The target is a DUF3168 domain-containing protein.

Target sequence: MCTRIYEVQQKIYQQLNDSALSASVYDYVPENTATPYVTFGTINSLSTSDKIAHGETVTLTIDVWSMSKGRKETVTIISEIEEALMIDIELDTADVLAQKIISREVFEEQYGLYHGEIEIEVMIDWNE

Starting minibinder sequence: SELVDQFTYAELLTGYATTLSLYEIAVENHPEPSAQIRDRQERAEAKLAMLADMIAIKEARGEN

Here is the predicted structure of the unmutated complex.
Amino acid sequence: MCTRIYEVQQKIYQQLNDSALSASVYDYVPENTATPYVTFGTINSLSTSDKIAHGETVTLTIDVWSMSKGRKETVTIISEIEEALMIDIELDTADVLAQKIISREVFEEQYGLYHGEIEIEVMIDWNE
Amino acid sequence: SELVDQFTYAELLTGYATTLSLYEIAVENHPEPSAQIRDRQERAEAKLAMLADMIAIKEARGEN
Repeated sequence: MCTRIYEVQQKIYQQLNDSALSASVYDYVPENTATPYVTFGTINSLSTSDKIAHGETVTLTIDVWSMSKGRKETVTIISEIEEALMIDIELDTADVLAQKIISREVFEEQYGLYHGEIEIEVMIDWNE
Repeated sequence: SELVDQFTYAELLTGYATTLSLYEIAVENHPEPSAQIRDRQERAEAKLAMLADMIAIKEARGEN
């Protein structure tokens, strides 16, 4: 398998889990999990490969869920995620050329439920 | 046969442009690189030099 999508998610999960986040991170959210919590959303990979340059740019959405009154808790967790991901992840099977958070958004998903969306971009050289 | 013969001119130009773009981003994001990151950057530099040489060979042969 050429894509590193799963390894990227796993390494981001590990790095968030090793940080001082004020919310638990779940790949699969158990039933009745209390807010606040962090999950993973959409993953996509855009090939930067041609016959010569072999790599991909992986974009991963990280979702923050909060029922606190107002946006403060959600924004605080977003900032903690940004801090945790200031250092590039380390892949076992490829090189990370660049890692950056490319977008942040906070909105009320429904009354009383705040949703933070963070997109992180990881540019990968497969070294092939 | 030679490595340059495995690629068309268009493929070499595209590969060079993509490799250069990735390299420039890596350098921008690591202004004080660790030894491991510097090693990755040096491998990209060597690849760019090799691609530039192959592009020059194609141009000298009129294969552009």

Nothing here rests on measurement: all structures and all effects on binding are predicted.

## Step 1: Q36R/R40W

Q36R/R40W changes helix 3 of the starting binder, which has no reliably placed interface. Predicted affinity increases greatly, and the double mutant becomes the parent sequence. Arg36 forms a salt bridge with target Asp95 and hydrogen bonds to the backbone of Leu91 and Ala94. Trp40 lies against target Asp95, Leu97 and Asp125, hydrogen bonding to the last. Both side chains plausibly suit this acidic, partly nonpolar surface, although their contributions are not separated here.

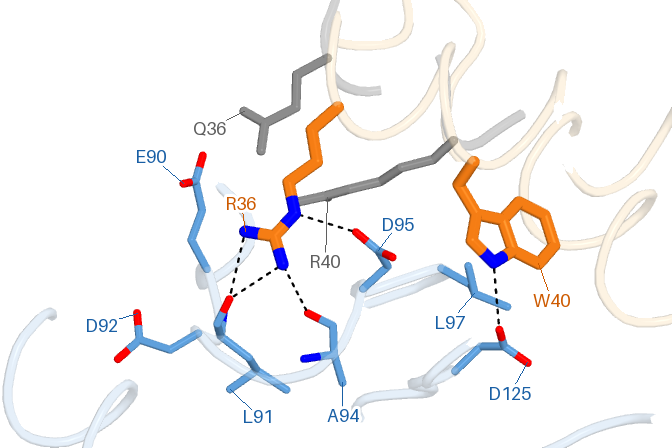
Q36R/R40W, with old side chains in gray, new ones in orange and target residues, including Asp95, Leu97 and Asp125, in blue. Only one of the repeated predictions is pictured each time, with dashes for its possible hydrogen bonds; the text follows the consensus of the predictions, so the two can differ.

## Step 2: I37M

I37M replaces a helix 3 isoleucine that only grazes target Val96. Predicted affinity increases, and the mutation is carried forward. Met37 rests against target Leu97, probably because its longer, unbranched chain reaches a nonpolar surface that isoleucine cannot.

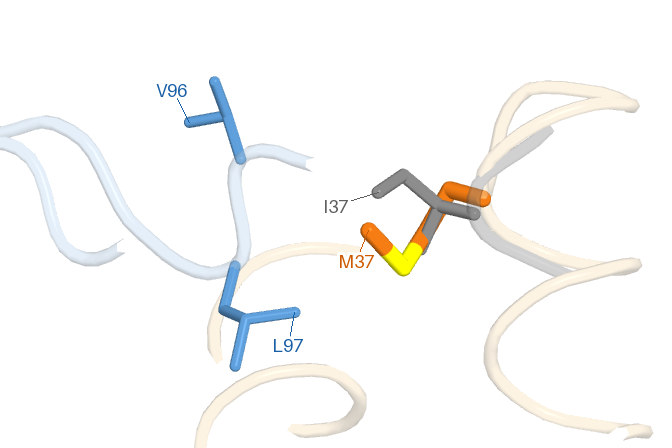
I37M beside target Val96 and Leu97.

## Step 3: R36V

R36V removes the arginine that engages target Asp95 and the backbone of Leu91 and Ala94. Predicted affinity decreases, so the parent sequence stands. Val36 merely brushes Asp95, and the likely cost is that a short hydrocarbon side chain supplies neither charge nor hydrogen bonds.

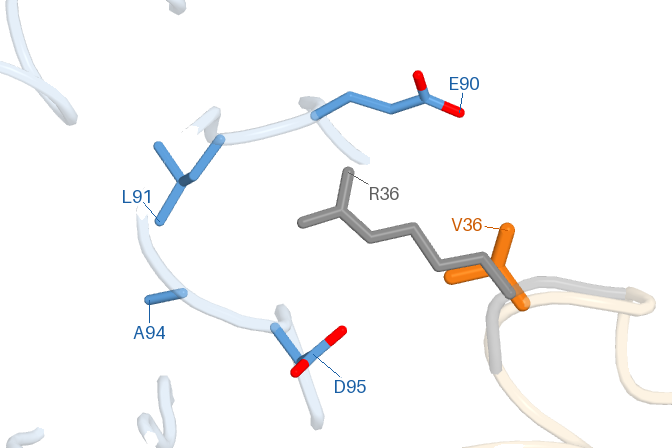
R36V with target Leu91, Ala94 and Asp95.

## Step 4: R36T/M37S

R36T/M37S replaces the same arginine together with the methionine that contacts target Leu97. The result is a large decrease in predicted affinity. Thr36 hardly reaches target Asp95, and Ser37 has no persistent contact. Both seem too short to maintain the interactions at this end of helix 3.

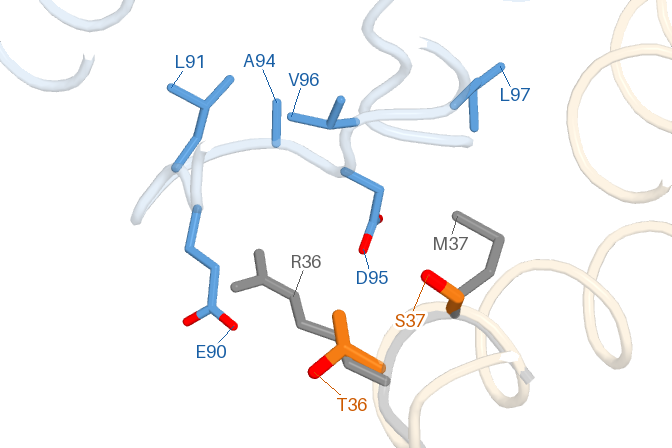
R36T/M37S near target Leu91, Ala94, Asp95 and Leu97.

## Step 5: I25F/R36N/M37L

I25F/R36N/M37L alters Ile25, which meets target Met123 from helix 2, and the helix 3 partners of target Asp95 and Leu97. Predicted affinity decreases sharply. Phe25 covers target Ala98 as well as Met123, and Leu37 retains Leu97, but Asn36 only skims target Glu90 and Asp95. Loss of the arginine is a plausible cause, given step 3, though the other mutations may contribute.

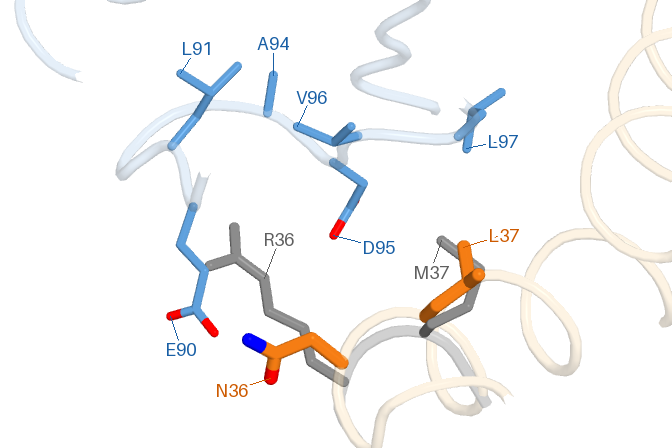
R36N/M37L with target Glu90, Asp95 and Leu97.

## Step 6: R36P

R36P puts proline in place of the arginine bound to target Leu91, Ala94 and Asp95. This decreases predicted affinity. Pro36 makes no lasting contact with the target. Proline can also strain a helix, but the missing polar interactions offer an explanation common to every replacement of Arg36.

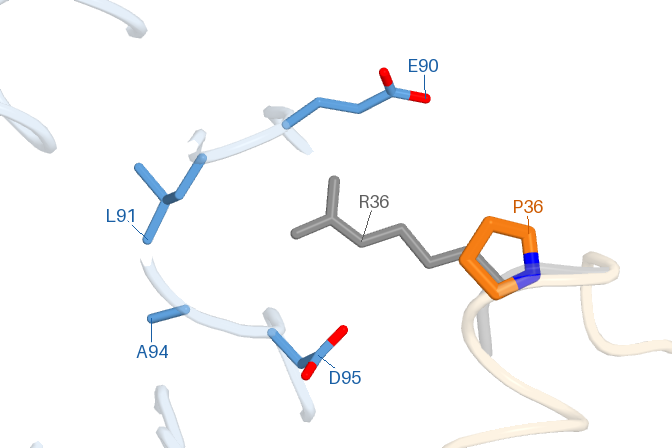
R36P opposite target Leu91, Ala94 and Asp95.

## Step 7: I25M

In helix 2, I25M exchanges the isoleucine lying against target Met123. A decrease in predicted affinity follows. Met25 keeps that contact and adds target Ala98, so the contacts alone do not explain the result. Ordering a more flexible side chain may carry a cost.

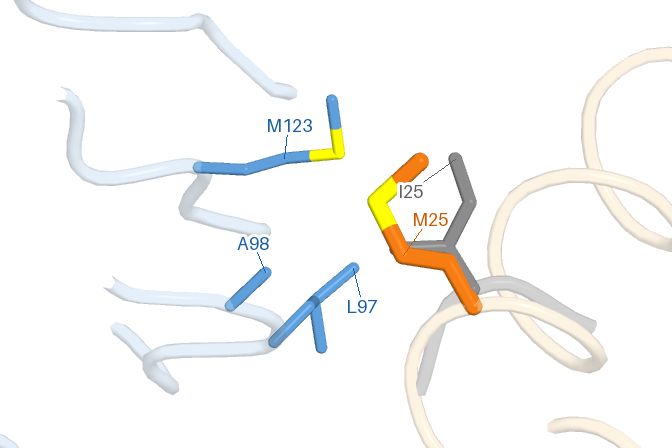
I25M beside target Leu97, Ala98 and Met123.

## Step 8: G15F/N29M

G15F/N29M changes two helix 2 residues: Gly15, in marginal contact with target Asp50 and Ile52, and Asn29, which rests on target Ala98. Predicted affinity decreases greatly, and the binder can no longer be placed with confidence. A phenyl ring may not fit where glycine approaches the target loop, although N29M could share responsibility.

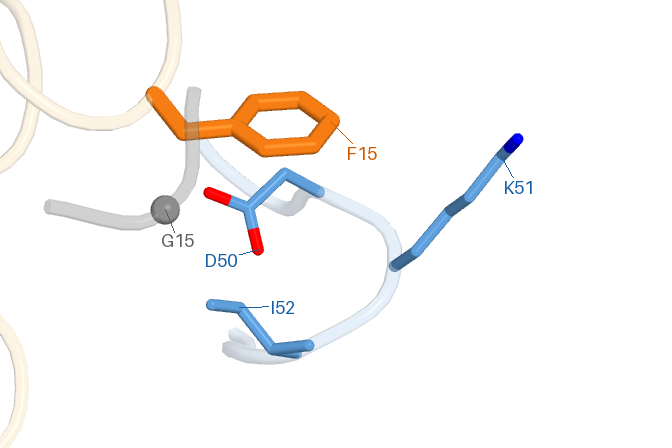
G15F with target Asp50, Lys51 and Ile52.

## Step 9: F7I/W40S

F7I/W40S removes two binder aromatics, the loop residue Phe7 on target Lys51 and Ile52, and Trp40 on target Asp95, Leu97 and Asp125. There is a large decrease in predicted affinity. Ile7 only grazes the phenylalanine's partners, while Ser40 contacts and hydrogen bonds to Asp95 alone. Binder Met37 also loses Leu97. The smaller side chains probably cover too little surface, but their effects cannot be apportioned.

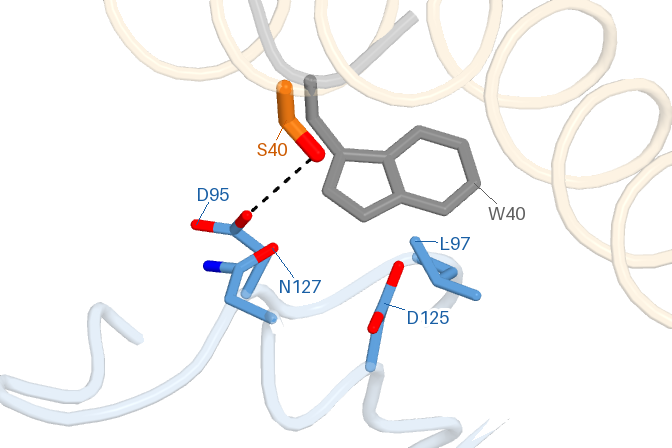
W40S near target Asp95, Leu97 and Asp125.

## Step 10: L12F

L12F enlarges a helix 2 residue that just reaches target Ile52. Predicted affinity is essentially unchanged, and the parent sequence keeps leucine. Phe12 sits more fully against Ile52, which suggests that extra nonpolar contact from this position adds little.

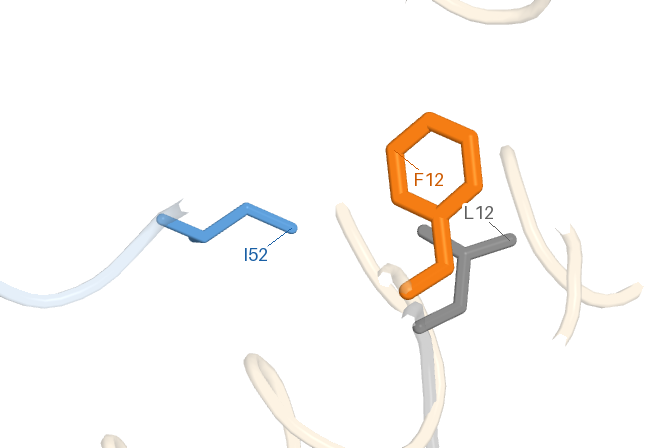
L12F beside target Ile52.

## Step 11: K47H

K47H replaces a helix 3 lysine that lies along target Ile52 and hydrogen bonds to its backbone and to target Asn127. Predicted affinity decreases steeply. His47 retains only a glancing contact with Ile52, presumably because its shorter, mostly neutral side chain cannot deliver a donor to the same sites.

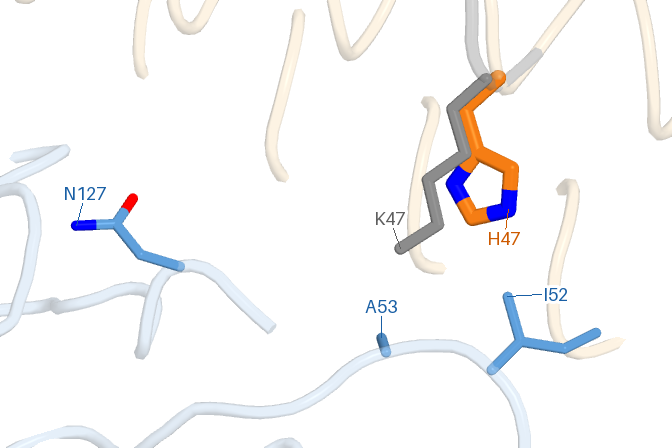
K47H with target Ile52, Ala53 and Asn127.

## Step 12: G15S

G15S adds a small side chain where helix 2 passes target Asp50 and Ile52. Predicted affinity decreases. Ser15 touches both as lightly as glycine does, but binder Thr18 loses its hydrogen bond to Asp50 and its contact with target Ala53, and binder Leu51 leaves Ile52. Glycine may therefore let the helix seat closely against this loop, consistent with step 8.

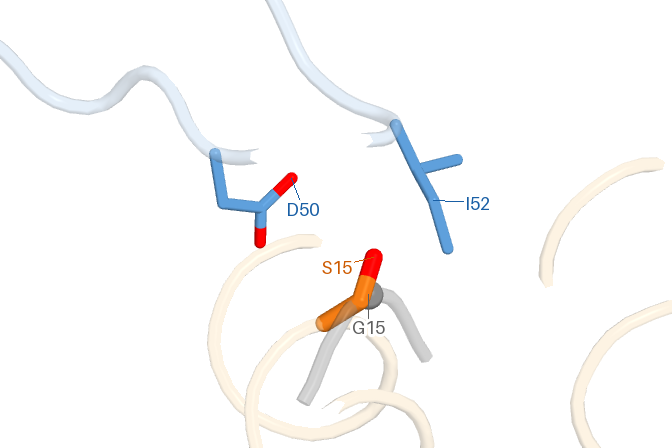
G15S near target Asp50 and Ile52.

## Step 13: V27R

V27R introduces a charge at a helix 2 position with no regular target contact. Predicted affinity stays about level, and the mutation is not retained. Arg27 likewise finds no partner, the likely reason for its neutrality. Binder His30 loses its packing against target Leu97 at no evident cost.

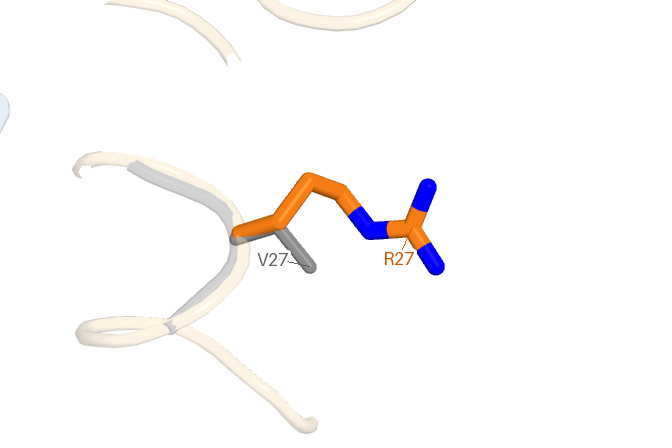
V27R, with no target residue near enough to be drawn.

## Step 14: E11D/T14I/W40R

E11D/T14I/W40R affects Glu11, salt-bridged to target Lys51, and Thr14, which skims target Asp50, both in helix 2. It also removes the tryptophan spanning target Asp95, Leu97 and Asp125. The combination greatly decreases predicted affinity. Asp11 preserves the salt bridge and Ile14 meets Asp50. Arg40 pairs with Asp95, touches Asp125 and hydrogen bonds to target Asn127, but neither it nor binder Met37 packs against Leu97. Although the mutations are not isolated, new polar contacts appear unable to replace the aromatic ring.

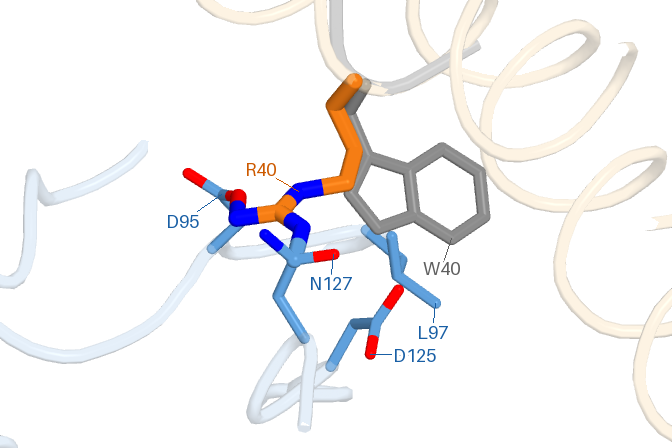
W40R with target Asp95, Leu97, Asp125 and Asn127.

## Step 15: T18N/T19Q/W40Y

T18N/T19Q/W40Y changes the same tryptophan and two helix 2 threonines. Thr18 hydrogen bonds to target Asp50 and contacts Ala53, whereas Thr19 only brushes target Ile52 and Ala53. Predicted affinity increases, and all three mutations enter the parent sequence.

Asn18 keeps the bond to Asp50, Gln19 adds one to target Asp125, and Tyr40 reproduces the tryptophan's packing and hydrogen bond. Binder Leu22 gains contact with target Gly55, binder Ile25 meets target Leu97, and binder Arg36 forms a salt bridge with target Glu90, while Met37 of the binder loses Leu97. The gain may reflect the added hydrogen bond and a subtly different fit, but no single mutation can be credited.

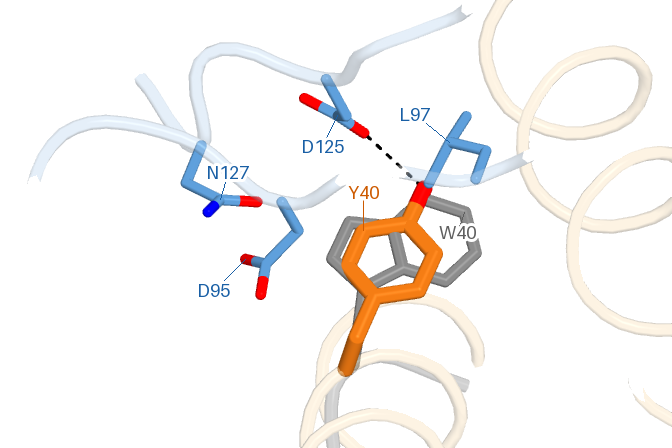
W40Y beside target Asp95, Leu97 and Asp125.

## Step 16: K47Q

K47Q replaces the lysine that now lies on target Ile52 and hydrogen bonds to the backbone of Ile52 and Glu128. Relative to the new parent sequence, predicted affinity decreases greatly. Gln47 scarcely reaches Ile52. Binder Asn18 gains a bond to the backbone of target Thr48, but binder Gln19, Leu22 and Arg43 lose target Asp125, Gly55 and Asn127, respectively. As with histidine, the length and charge of lysine are probably what is missing.

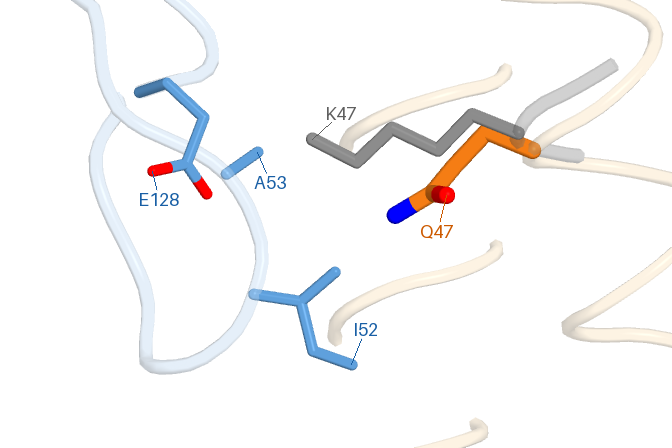
K47Q with target Ile52, Ala53 and Glu128.

## Step 17: F7V/T14Y/R43N

F7V/T14Y/R43N alters Phe7 on target Lys51 and Ile52, Thr14 on target Asp50, and Arg43 in helix 3, which forms a salt bridge with target Asp95 and a hydrogen bond with Asn127. A large decrease in predicted affinity results. Val7 keeps only Lys51, Tyr14 still meets Asp50, and Asn43 just grazes Asn127. Binder Asn18 again bonds to target Thr48, while binder Gln19, Leu22 and Arg36 lose target Asp125, Gly55 and Glu90, respectively. Shortening at positions 7 and 43 is a plausible cause, though neither is tested alone.

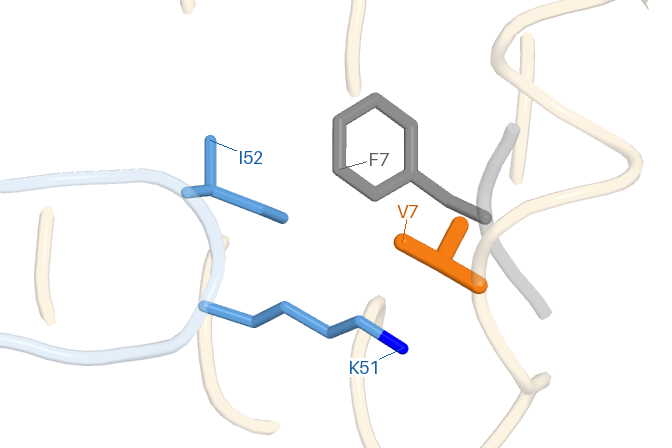
F7V near target Lys51 and Ile52.

## Step 18: L22D

L22D substitutes aspartate for a helix 2 leucine nestled against target Gly55, Leu97 and Asp125. Predicted affinity decreases sharply. Asp22 still contacts Leu97 but brings its negative charge close to Asp125, and binder Gln19, Ala26 and Arg36 lose target Asp125, Leu97 and Glu90, respectively. Charge repulsion and reduced nonpolar packing probably act together.

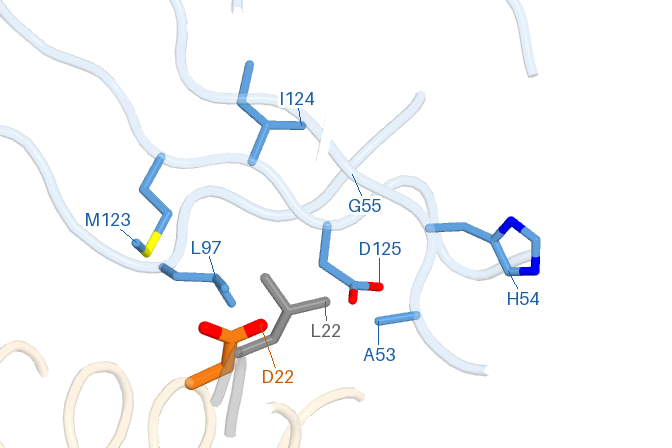
L22D with target Gly55, Leu97 and Asp125.

## The resulting design

The best design carries T18N/T19Q/Q36R/I37M/R40Y, and its predicted affinity is far above that of the starting sequence, with a confidently modelled interface.

Final sequence: SELVDQFTYAELLTGYANQLSLYEIAVENHPEPSARMRDYQERAEAKLAMLADMIAIKEARGEN

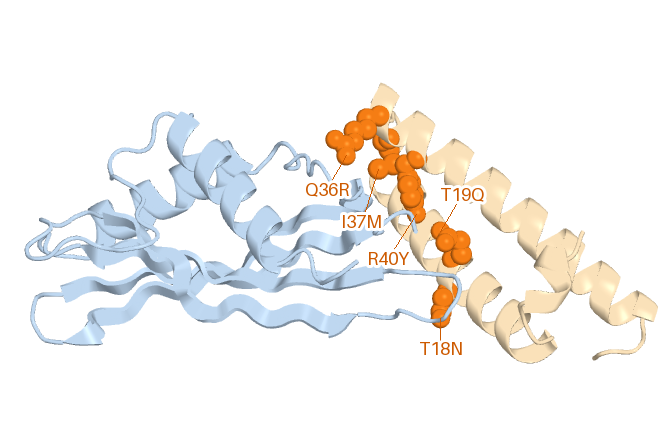
The final complex, with the target in pale blue, the binder in pale orange and side chains that differ from the start as orange spheres.

The predictions favor long, positively charged side chains on binder helix 3: Arg36 for target Glu90, Asp95 and the nearby backbone, and Lys47 for the backbone of target Ile52 and Glu128. Single mutations support both. Evidence from combined mutations also favors Arg43 near target Asp95, Phe7 against target Lys51 and Ile52, and an aromatic hydrogen bond donor, tyrosine or tryptophan, at position 40 to cover target Leu97 and bond to Asp125. Methionine is preferred to isoleucine at position 37, although its contact does not persist in the final model.

On helix 2, the predictions favor nonpolar Leu22 and Ile25 against the target surface around Leu97 and Met123, and glycine at position 15. Less certainly, they favor amides at positions 18 and 19 that donate hydrogen bonds to target Asp50 and Asp125. They disfavor shortening the basic residues, removing the ring at position 40, adding bulk at position 15 and placing a negative charge beside target Asp125. Extra contact alone, as at binder positions 12 and 25, does not ensure higher predicted affinity.